Target, a carrier domain-containing protein from Roseobacteraceae (possibly one domain of it): MNETQVYTKLYDVFDEFFGLEQSEVVPELTADQVDGWDSLNHIRLMLKIQSEFGVKFSSGQISSLQNVGELANILVAKT

Starting binder, an antibody Fv: VH: QVQLQESGAEVMKPGASVKISCKATGYTVSDRAMEWMKQRPGGGLEYIGEIRLRRGSIYYNEKFKGKATFTADTSSNTAYMQLSSLTSEDSAVYYCARWEKQEQYWGQGTTLTVSS VL: DIELTQSPATLSVTPGDSVSLSCRASQSVFIHFHWYQQKSHEPPRLLIKYAETRASGIPSRFSGSGSGTDFTLSINSVETEDFGMYFCGQNYGGSVTFGGGTKLEIK

Structure prediction before any mutation:
Amino acid sequence: MNETQVYTKLYDVFDEFFGLEQSEVVPELTADQVDGWDSLNHIRLMLKIQSEFGVKFSSGQISSLQNVGELANILVAKT
Amino acid sequence: QVQLQESGAEVMKPGASVKISCKATGYTVSDRAMEWMKQRPGGGLEYIGEIRLRRGSIYYNEKFKGKATFTADTSSNTAYMQLSSLTSEDSAVYYCARWEKQEQYWGQGTTLTVSS
Amino acid sequence: DIELTQSPATLSVTPGDSVSLSCRASQSVFIHFHWYQQKSHEPPRLLIKYAETRASGIPSRFSGSGSGTDFTLSINSVETEDFGMYFCGQNYGGSVTFGGGTKLEIK
């Protein structure tokens, strides 16, 4: 998938989990900027993304994500 | 299919206030923002701001703070925009719009004419 | 505010011609960039979303490209129903602004 396709799928996921508008989902977005993005929801989010994209994350990838841009880069590389 | 129906055209005197409505119909299960735009003669579009109907959270573009006031009625799925202290600069077509499942739907527009 | 600058202001073409419209952002809007078509007495209609994806029901003769600051709308073989106004718009990070428009008119 290219970057645009990855982001458009992420918009639906971030809406479902956090109620974000698509305009809020930008590469610089971090968990501490989003109400409800805690450790539990981070794990749930990552599992949902694995299912939606048909990918597998390492535990290091899950724990070290800094922002949505890093997540998207991993998804482009794995799809 | 989502449809947005706005209230009818208005002719107002300077200094008056007007309230424009935007009713969403069709399948609209999400709490998406209702956006408001202004289009002056000559075609320029300006974003006024937005309101979420269920949560009631509101954002105003700085240019329109004090000019526009948003409210909503969740039972009728209707957003409202009030424009106060009208001047000729407020003469425009006003649109509501909404993103739903990555498609954007627009109301038909409400023409406001402010004349002395 | 993020300013969007459209060019040209007017394109005069014959049906069957292919054209490109340009829009430049004053700073990066990433892919949060959209093209709209507006015909006389109608609201804007979403044409291209997220820089390159056609909105539902939009014919394949319309295509978009670009990312960041420079964006292009292309119309391959203009049809008579394509004449009208074209606007670009961005909604990066909750900021919303529009370009001044390009009028596509019959030659």
């Amino acid at each position: 998938m290219n970057e645009t396709q990855v982001y458009t799928k992420l918009y639906d996921v971030f809406d479902e989990f956090f109620g974000l508008e698509q305009s809020e989902v930008v590469p610089e977005l971090t968990a501490d900027q989003v109400d409800g993005w805690d450790s539990l929801n981070h794990i749930r989010l990552m599992l949902k993304i694995q299912s939606e994209f048909g990918v597998k994350f390492s535990s290091g990838q899950i724990s070290s994500l800094q922002n949505v841009g890093e997540l998207a880069n991993i998804l482009v590389a794995k799809t | 299919q989502v449809q947005l129906q706005e209230s009818g055209a208005e002719v107002m005197k300077p200094g008056a206030s007007v309230k424009i409505s935007c009713k969403a119909t069709g399948y609209t299960v999400s709490d998406r923002a209702m956006e408001w735009m202004k289009q002056r003669p000559g075609g320029g579009l300006e974003y006024i701001g937005e309101i979420r109907l269920r949560r009631g959270s509101i954002y105003y573009n700085e240019k329109f703070k004090g000019k526009a006031t948003f409210t909503a009625d969740t039972s009728s799925n209707t957003a409202y925009m009030q424009l106060s202290s009208l001047t000729s600069e407020d003469s425009a077509v006003y649109y509501c719009a909404r993103w739903e499942k990555q498609e954007q739907y627009w109301g038909q527009g409400t023409t406001l004419t402010v004349s002395s | 505010d993020i300013e969007l600058t459209q060019s040209p202001a007017t394109l005069s073409v014959t049906p069957g011609d292919s054209v490109s419209l340009s829009c430049r952002a004053s700073q990066s809007v990433f892919i949060h960039f959209h093209w709209y078509q507006q015909k006389s007495h109608e609201p804007p209609r979403l044409l291209i979303k997220y820089a390159e994806t056609r909105a539902s029901g939009i014919p394949s003769r319309f295509s978009g490209s670009g990312s960041g600051t420079d964006f292009t709308l292309s119309i391959n073989s203009v049809e008579t129903e394509d004449f009208g106004m074209y606007f670009c718009g961005q909604n990066y990070g909750g900021s919303v602004t529009f370009g001044g428009g390009t009028k596509l008119e019959i030659k």

Binder residues carry H: for the heavy chain or L: for the light chain, numbered sequentially along each, and target residues have no prefix. Every structure here, and every gain, loss or tie, is a computational estimate rather than a measurement.

The site is acidic. It runs along a helical face from E3 to F18, through a loop at G19 to E21 and a helical turn at Q22 to E24, into a loop at V25 to E28. At the start, heavy-chain arginines pair with D15, E21 and E24, while the light chain covers Y7, Y11, V26 and P27.

## Design 1

How do L:H32L and L:E52D change affinity for the target? Prediction: they probably raise it, and both are carried forward.

In CDR-L1, L:H32 hydrogen-bonds to Y11 and the backbone of Q22 and V25, whereas leucine simply rests against Q22 and S23. In CDR-L2, the shorter aspartate gives up a hydrogen bond to T4. Burying leucine may cost less than burying a polar ring, but neither mutation is tested alone.

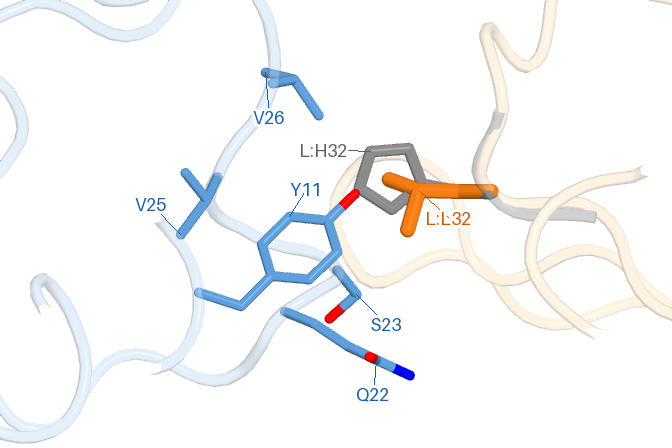
L:H32L, with the old side chain gray, the new one orange, and target residues Y11, Q22, S23, V25 and V26 blue. These views use one predicted model apiece and draw its polar contacts as dashes; the text follows the consensus of the predictions, so the two can differ.

## Design 2

Would you keep the variant with H:R55H and H:W99Q, or drop it? Prediction: drop it; modelled binding suffers badly.

H:W99 in CDR-H3 lies against Q22, and H:R55 in CDR-H2 only grazes F18 and G19. The variant cannot be placed reliably on the target, so its contacts are unknown. Losing a broad ring or a positive charge could each matter.

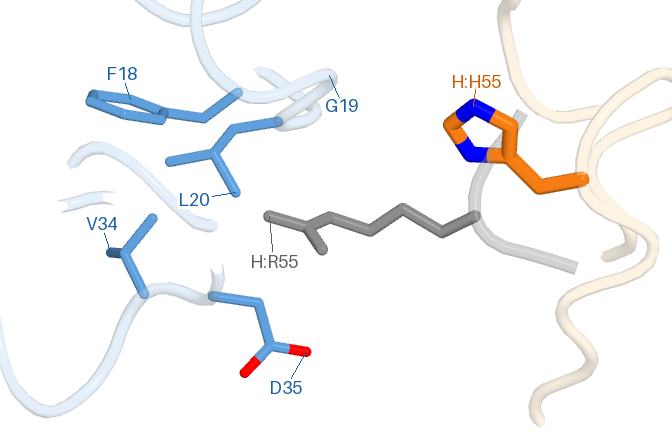
H:R55H, with the variant laid onto the earlier pose, near target F18, G19, L20, V34 and D35.

## Design 3

Would you expect H:R54Y to destabilise the complex? Prediction: no, stability likely stays about the same.

Neither arginine nor tyrosine at this CDR-H2 position makes a lasting contact, which may explain the tie. The arginine stays.

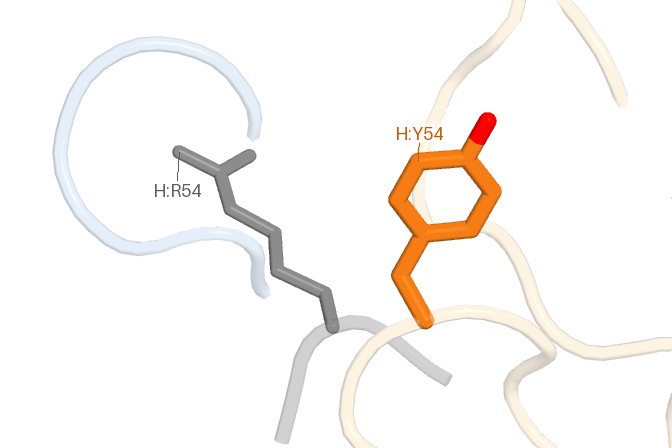
H:R54Y, with the old binder laid onto the new pose and no target residue close enough to draw.

## Design 4

True or false: with H:R32E and H:A33Q, the binder no longer binds as well as the best design so far. Prediction: true, it is expected to bind less well.

In CDR-H1, H:R32 forms salt bridges with D15 and E21, and the backbone of H:A33 hydrogen-bonds to E21. The new glutamate disengages, and the glutamine only brushes E21. H:R55 gains a salt bridge to E24, but H:E50 ends up near the like-charged E21. Reversing a charge against an acidic surface is a plausible cause, and the pair is dropped.

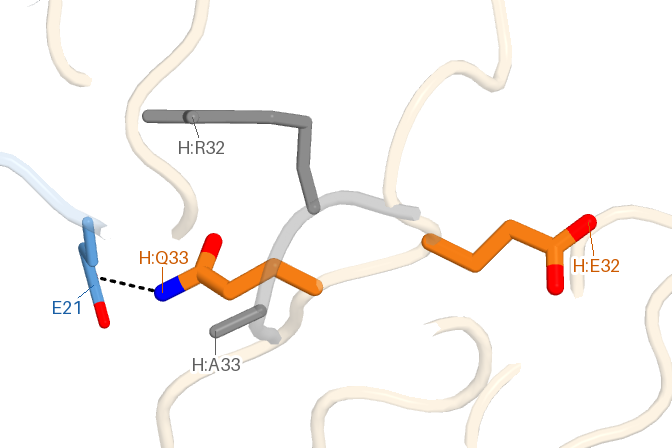
H:R32E and H:A33Q near target E21, with the old binder laid onto the new pose.

## Design 5

Is binding enhanced by H:R55Y with L:I31L? Prediction: no, it is likely diminished, so neither is kept.

Tyrosine loses the faint contact of H:R55 with F18 and G19. In CDR-L1, leucine still meets Y7 but trades T4 for E3. The cost could lie in the lost charge, the altered side-chain branching, or both.

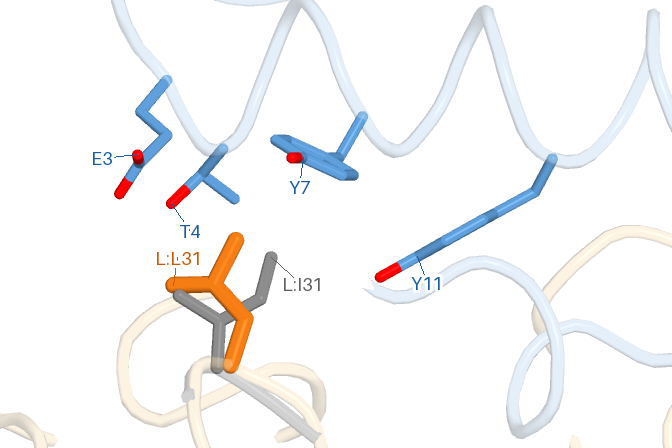
L:I31L with target E3, T4, Y7 and Y11.

## Design 6

Does H:R52Y hurt binding? Prediction: no, it is computed to help greatly, and this becomes the best design so far.

In CDR-H2, H:R52 lies against E21 and pairs with E24. Tyrosine keeps the E21 contact and hydrogen-bonds to the backbone of G19, while H:R55 takes over the E24 salt bridge. This division of labour seems to suit the target loop, with a flat ring against it and a flexible arginine reaching for the acid. The gain comes even though H:R32 and H:A33 lose their bonds to E21 and H:E50 now sits near that acid.

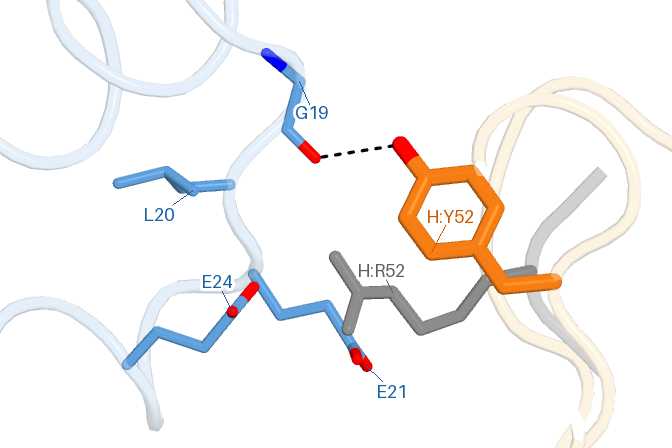
H:R52Y with target G19, L20, E21 and E24.

## Design 7

How do H:R55I and L:F30Y change affinity? Prediction: they probably lower it sharply, and both are discarded.

By now H:R55 pairs with E24, lies along G19 and L20, and hydrogen-bonds to the G19 backbone. Isoleucine does none of this. In CDR-L1, tyrosine preserves the packing of L:F30 against E3, Y7 and P27 and adds a hydrogen bond to E3, so the missing arginine is the likelier cause.

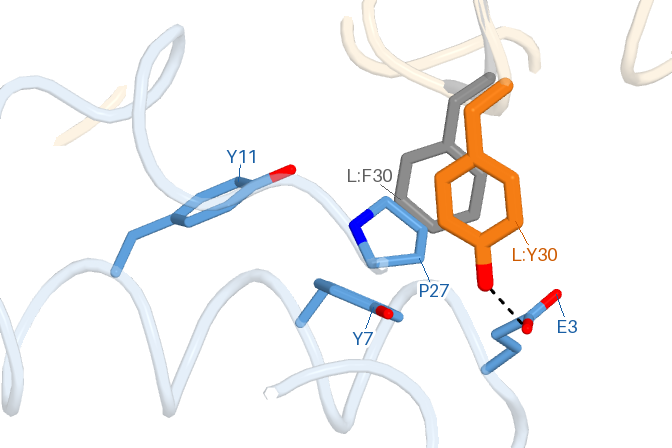
L:F30Y with target E3, Y7, Y11 and P27.

## Design 8

Would you keep or drop L:F30Y combined with L:L32H? Prediction: drop it; binding is expected to suffer.

Tyrosine again bonds to E3, and the restored histidine regains its bonds to Y11 and the backbone of Q22 and V25, where leucine offers only packing. These contacts do not explain the loss. Polar groups must shed water to bond at an interface, and perhaps that cost is not repaid here.

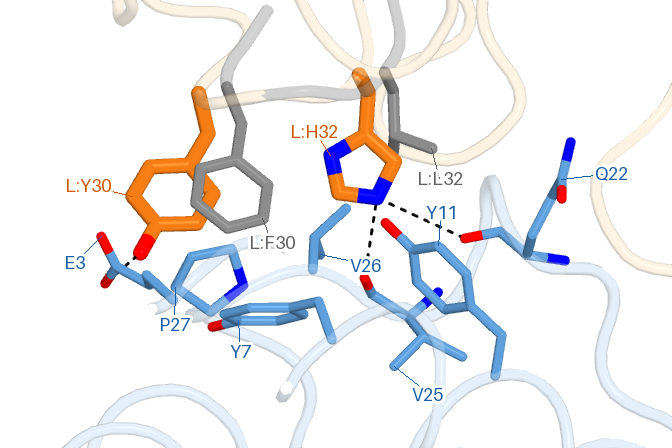
L:L32H and L:F30Y with target E3, Y7, Y11, Q22, V25, V26 and P27.

## Design 9

Would you expect H:R55Y with L:F30W to destabilise the complex? Prediction: yes, likely by a lot, so the pair is rejected.

H:Y55 keeps the bond to the G19 backbone but has no charge to offer E24. L:W30 covers the same residues as phenylalanine and bonds to E3. Elsewhere H:A33 regains its bond to E21, while H:Y52 and H:Q102 lose theirs to the target backbone. The lost salt bridge is again a suspect, though the bulkier tryptophan may contribute.

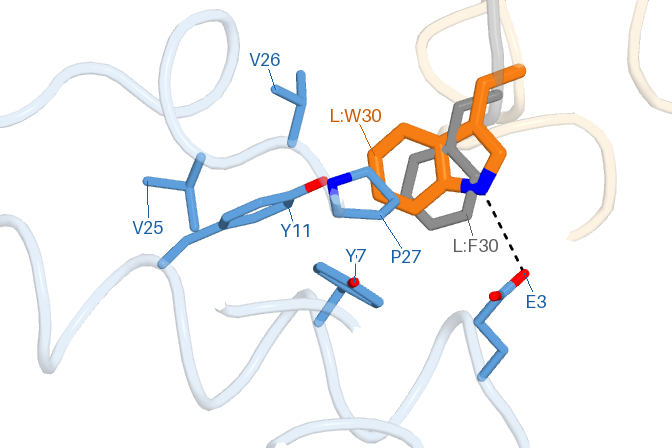
L:F30W with target E3, Y7, Y11, V25, V26 and P27.

## Design 10

True or false: with H:E50N and H:R55G, binding falls short of the best design so far. Prediction: true, modelled binding is far weaker, and neither is kept.

Asparagine removes the CDR-H2 negative charge beside E21, which ought to be welcome. Glycine, however, forfeits every contact of H:R55, and H:Q102 loses its bond to the T8 backbone. Any relief from repulsion appears too small to compensate.

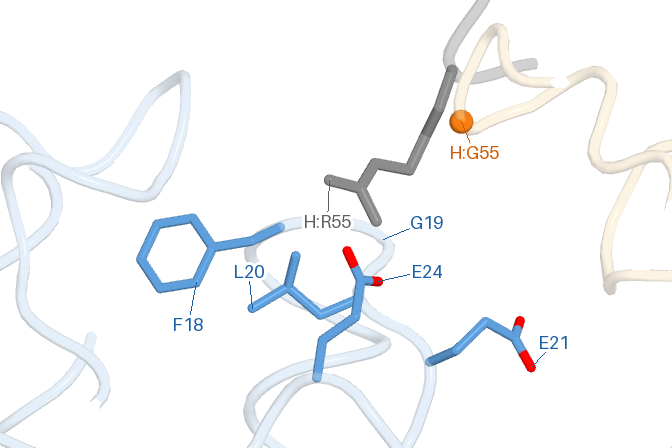
H:R55G with target F18, G19, L20, E21 and E24.

## Design 11

Is binding enhanced by L:F30S? Prediction: no, it is likely about unaltered, and phenylalanine stays.

The small serine touches P27 but no longer reaches E3 or Y7. Other residues may make up the difference, as L:I31 now meets Y11 and L:Y92 meets P27. The ring therefore looks dispensable, despite its broad contact.

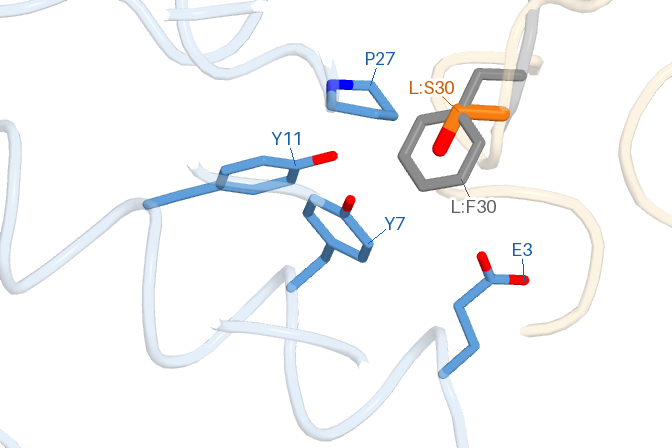
L:F30S with target E3, Y7, Y11 and P27.

## Design 12

Does L:D52I hurt binding? Prediction: no, computed binding is essentially unchanged.

Isoleucine settles against T4, which aspartate only skims. This extra packing near the end of the helix seems to be worth little, and aspartate is retained.

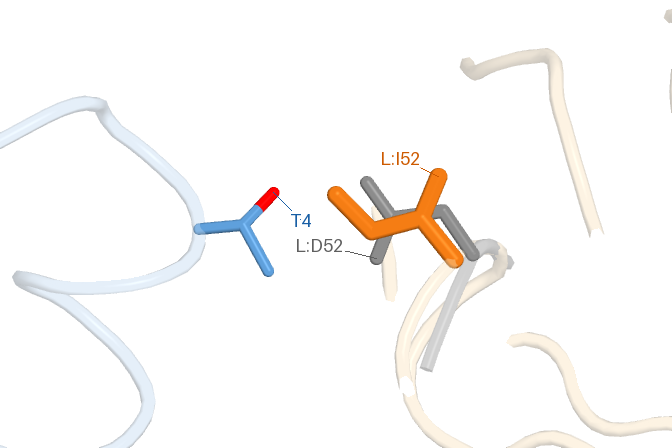
L:D52I with target T4.

## Design 13

What do L:L32D and L:G93L do to affinity? Prediction: they probably lower it, so both are set aside.

Aspartate replaces the packing of L:L32 against Q22 and S23 with glancing contacts, and brings a negative charge to an acidic target. In CDR-L3, L:L93 keeps the backbone hydrogen bond with S23 and adds contact with V26. H:R54 gains a bond to the D15 backbone and H:Q102 meets Y11, but the bonds from H:Q102 to T8 and from L:Y92 to E28 disappear. The aspartate is a reasonable suspect, though it is not isolated.

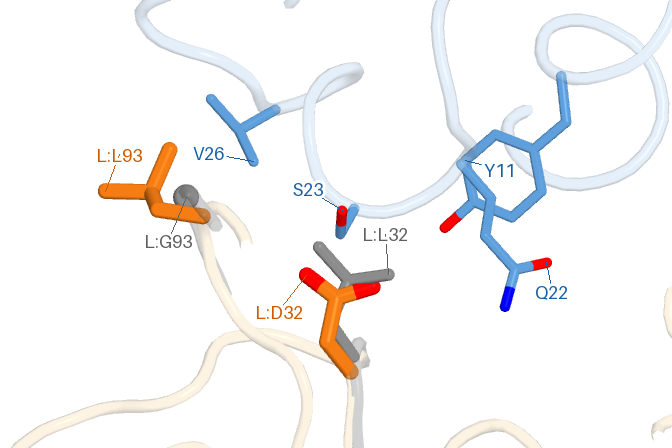
L:L32D and L:G93L with target Y11, Q22, S23 and V26.

## Design 14

Would you keep the H:Y52N variant or drop it? Prediction: drop it; binding likely suffers.

Asparagine hydrogen-bonds to E21 but gives up tyrosine's packing there and its bond to the G19 backbone, and L:L32 loses contact with Q22. H:A33 regains its E21 bond and the H:E50 repulsion eases, yet these do not make up the loss. The ring's size and reach seem to matter more than extra bonds to E21.

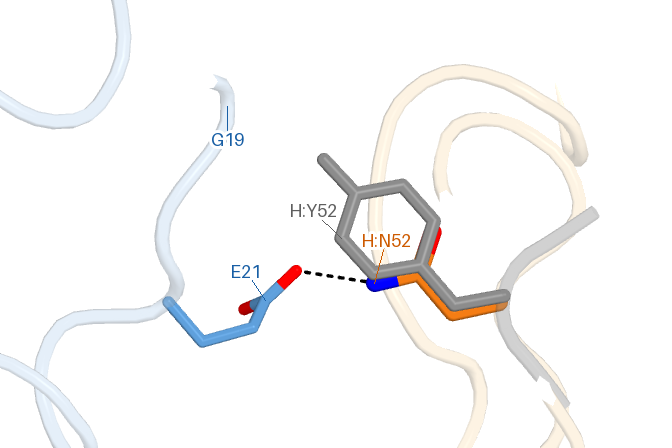
H:Y52N with target G19 and E21.

## Design 15

Would you expect H:Q102H with L:G93R to destabilise the complex? Prediction: no, the complex is likely stabilised, and both are carried forward.

In CDR-H3, histidine keeps glutamine's hydrogen bonds to D12 and the T8 backbone, while its ring extends the packing from T8 to Y11 and D12. L:R93 keeps the backbone bond with S23, lies across V26 and forms a salt bridge with E28. Elsewhere H:Y52 closes on G19, H:R54 bonds to the D15 backbone, and L:Y50 leaves T8. Each mutation adds contacts while preserving its old ones, so either or both may drive the gain.

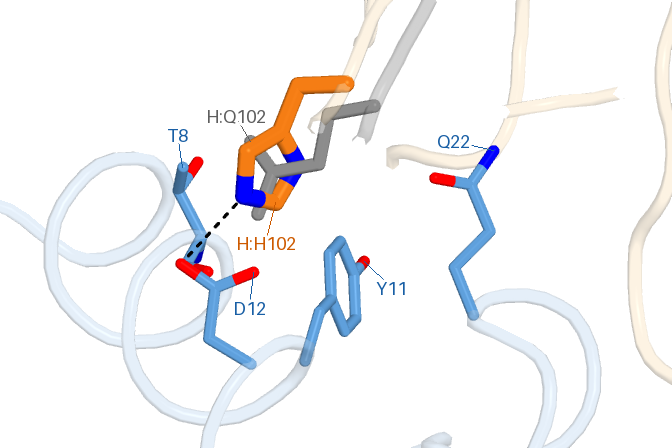
H:Q102H with target T8, Y11, D12 and Q22.

## Design 16

True or false: H:E50D with L:Y50R leaves binding weaker than in the best design so far. Prediction: true, it is computed to be weaker, and the pair is dropped.

The shorter aspartate withdraws from E21. In CDR-L2, arginine keeps the hydrogen bond of L:Y50 to Q22 but loses the ring's packing against Y11 and Q22, and H:H102 loses its bond to the T8 backbone. Even on an acidic target, positive charge may be a poor substitute for a well-seated ring.

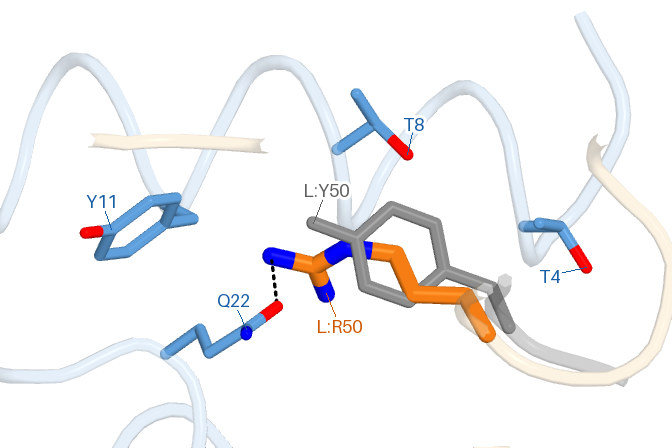
L:Y50R with target T4, T8, Y11 and Q22.

## Design 17

Is binding enhanced by H:R55N? Prediction: no, it is expected to be greatly diminished, so arginine stays.

Asparagine holds neither G19 nor E24. Its neighbours shift too: H:Y52 leaves G19 and bonds to E21, H:R32 and H:A33 also engage E21, and H:R54 loses its bond to the D15 backbone. This lone mutation isolates the value of H:R55, whose length and charge appear to anchor CDR-H2.

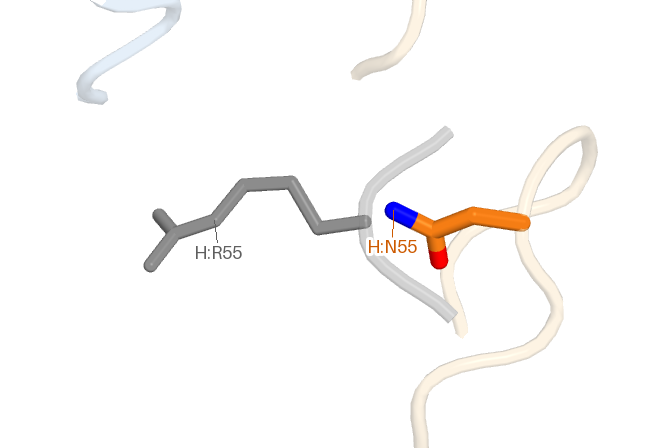
H:R55N, with the old binder laid onto the new pose and no target residue near enough to show.

## The resulting binder

Design 15 is the best overall. It carries H:R52Y, H:Q102H, L:H32L, L:E52D and L:G93R, has a confidently modelled interface, and is predicted to bind far better than the start.

Its sequence: VH: QVQLQESGAEVMKPGASVKISCKATGYTVSDRAMEWMKQRPGGGLEYIGEIYLRRGSIYYNEKFKGKATFTADTSSNTAYMQLSSLTSEDSAVYYCARWEKHEQYWGQGTTLTVSS VL: DIELTQSPATLSVTPGDSVSLSCRASQSVFILFHWYQQKSHEPPRLLIKYADTRASGIPSRFSGSGSGTDFTLSINSVETEDFGMYFCGQNYRGSVTFGGGTKLEIK

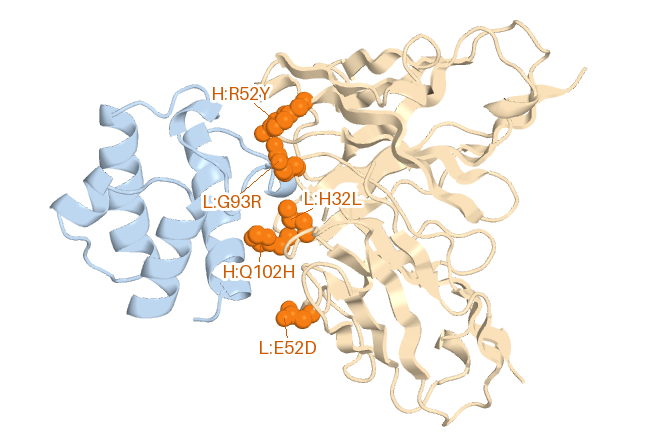
The whole final complex, with the target pale blue, the binder pale orange and side chains that differ from the start as orange spheres.

## What the predictions favor

The clearest preferences, each backed by single mutations, are tyrosine at H:52 against G19 and E21, and arginine at H:55 reaching E24. Paired mutations also point to leucine at L:32 against Q22 and S23, histidine at H:102 against T8, Y11 and D12, and arginine at L:93 across V26 to E28. With the same caution, they favor keeping arginine at H:32 near D15 and the aromatic rings of H:W99 and L:Y50 around Q22.

L:30 and L:52 look more tolerant, as does H:54 when tested before it engages D15. The predictions argue against replacing H:R55, placing acids at H:32 or L:32, and trading close packing for extra hydrogen bonds. They favor long positive side chains where the target's acids are within reach, with rings and nonpolar side chains covering the surface between them.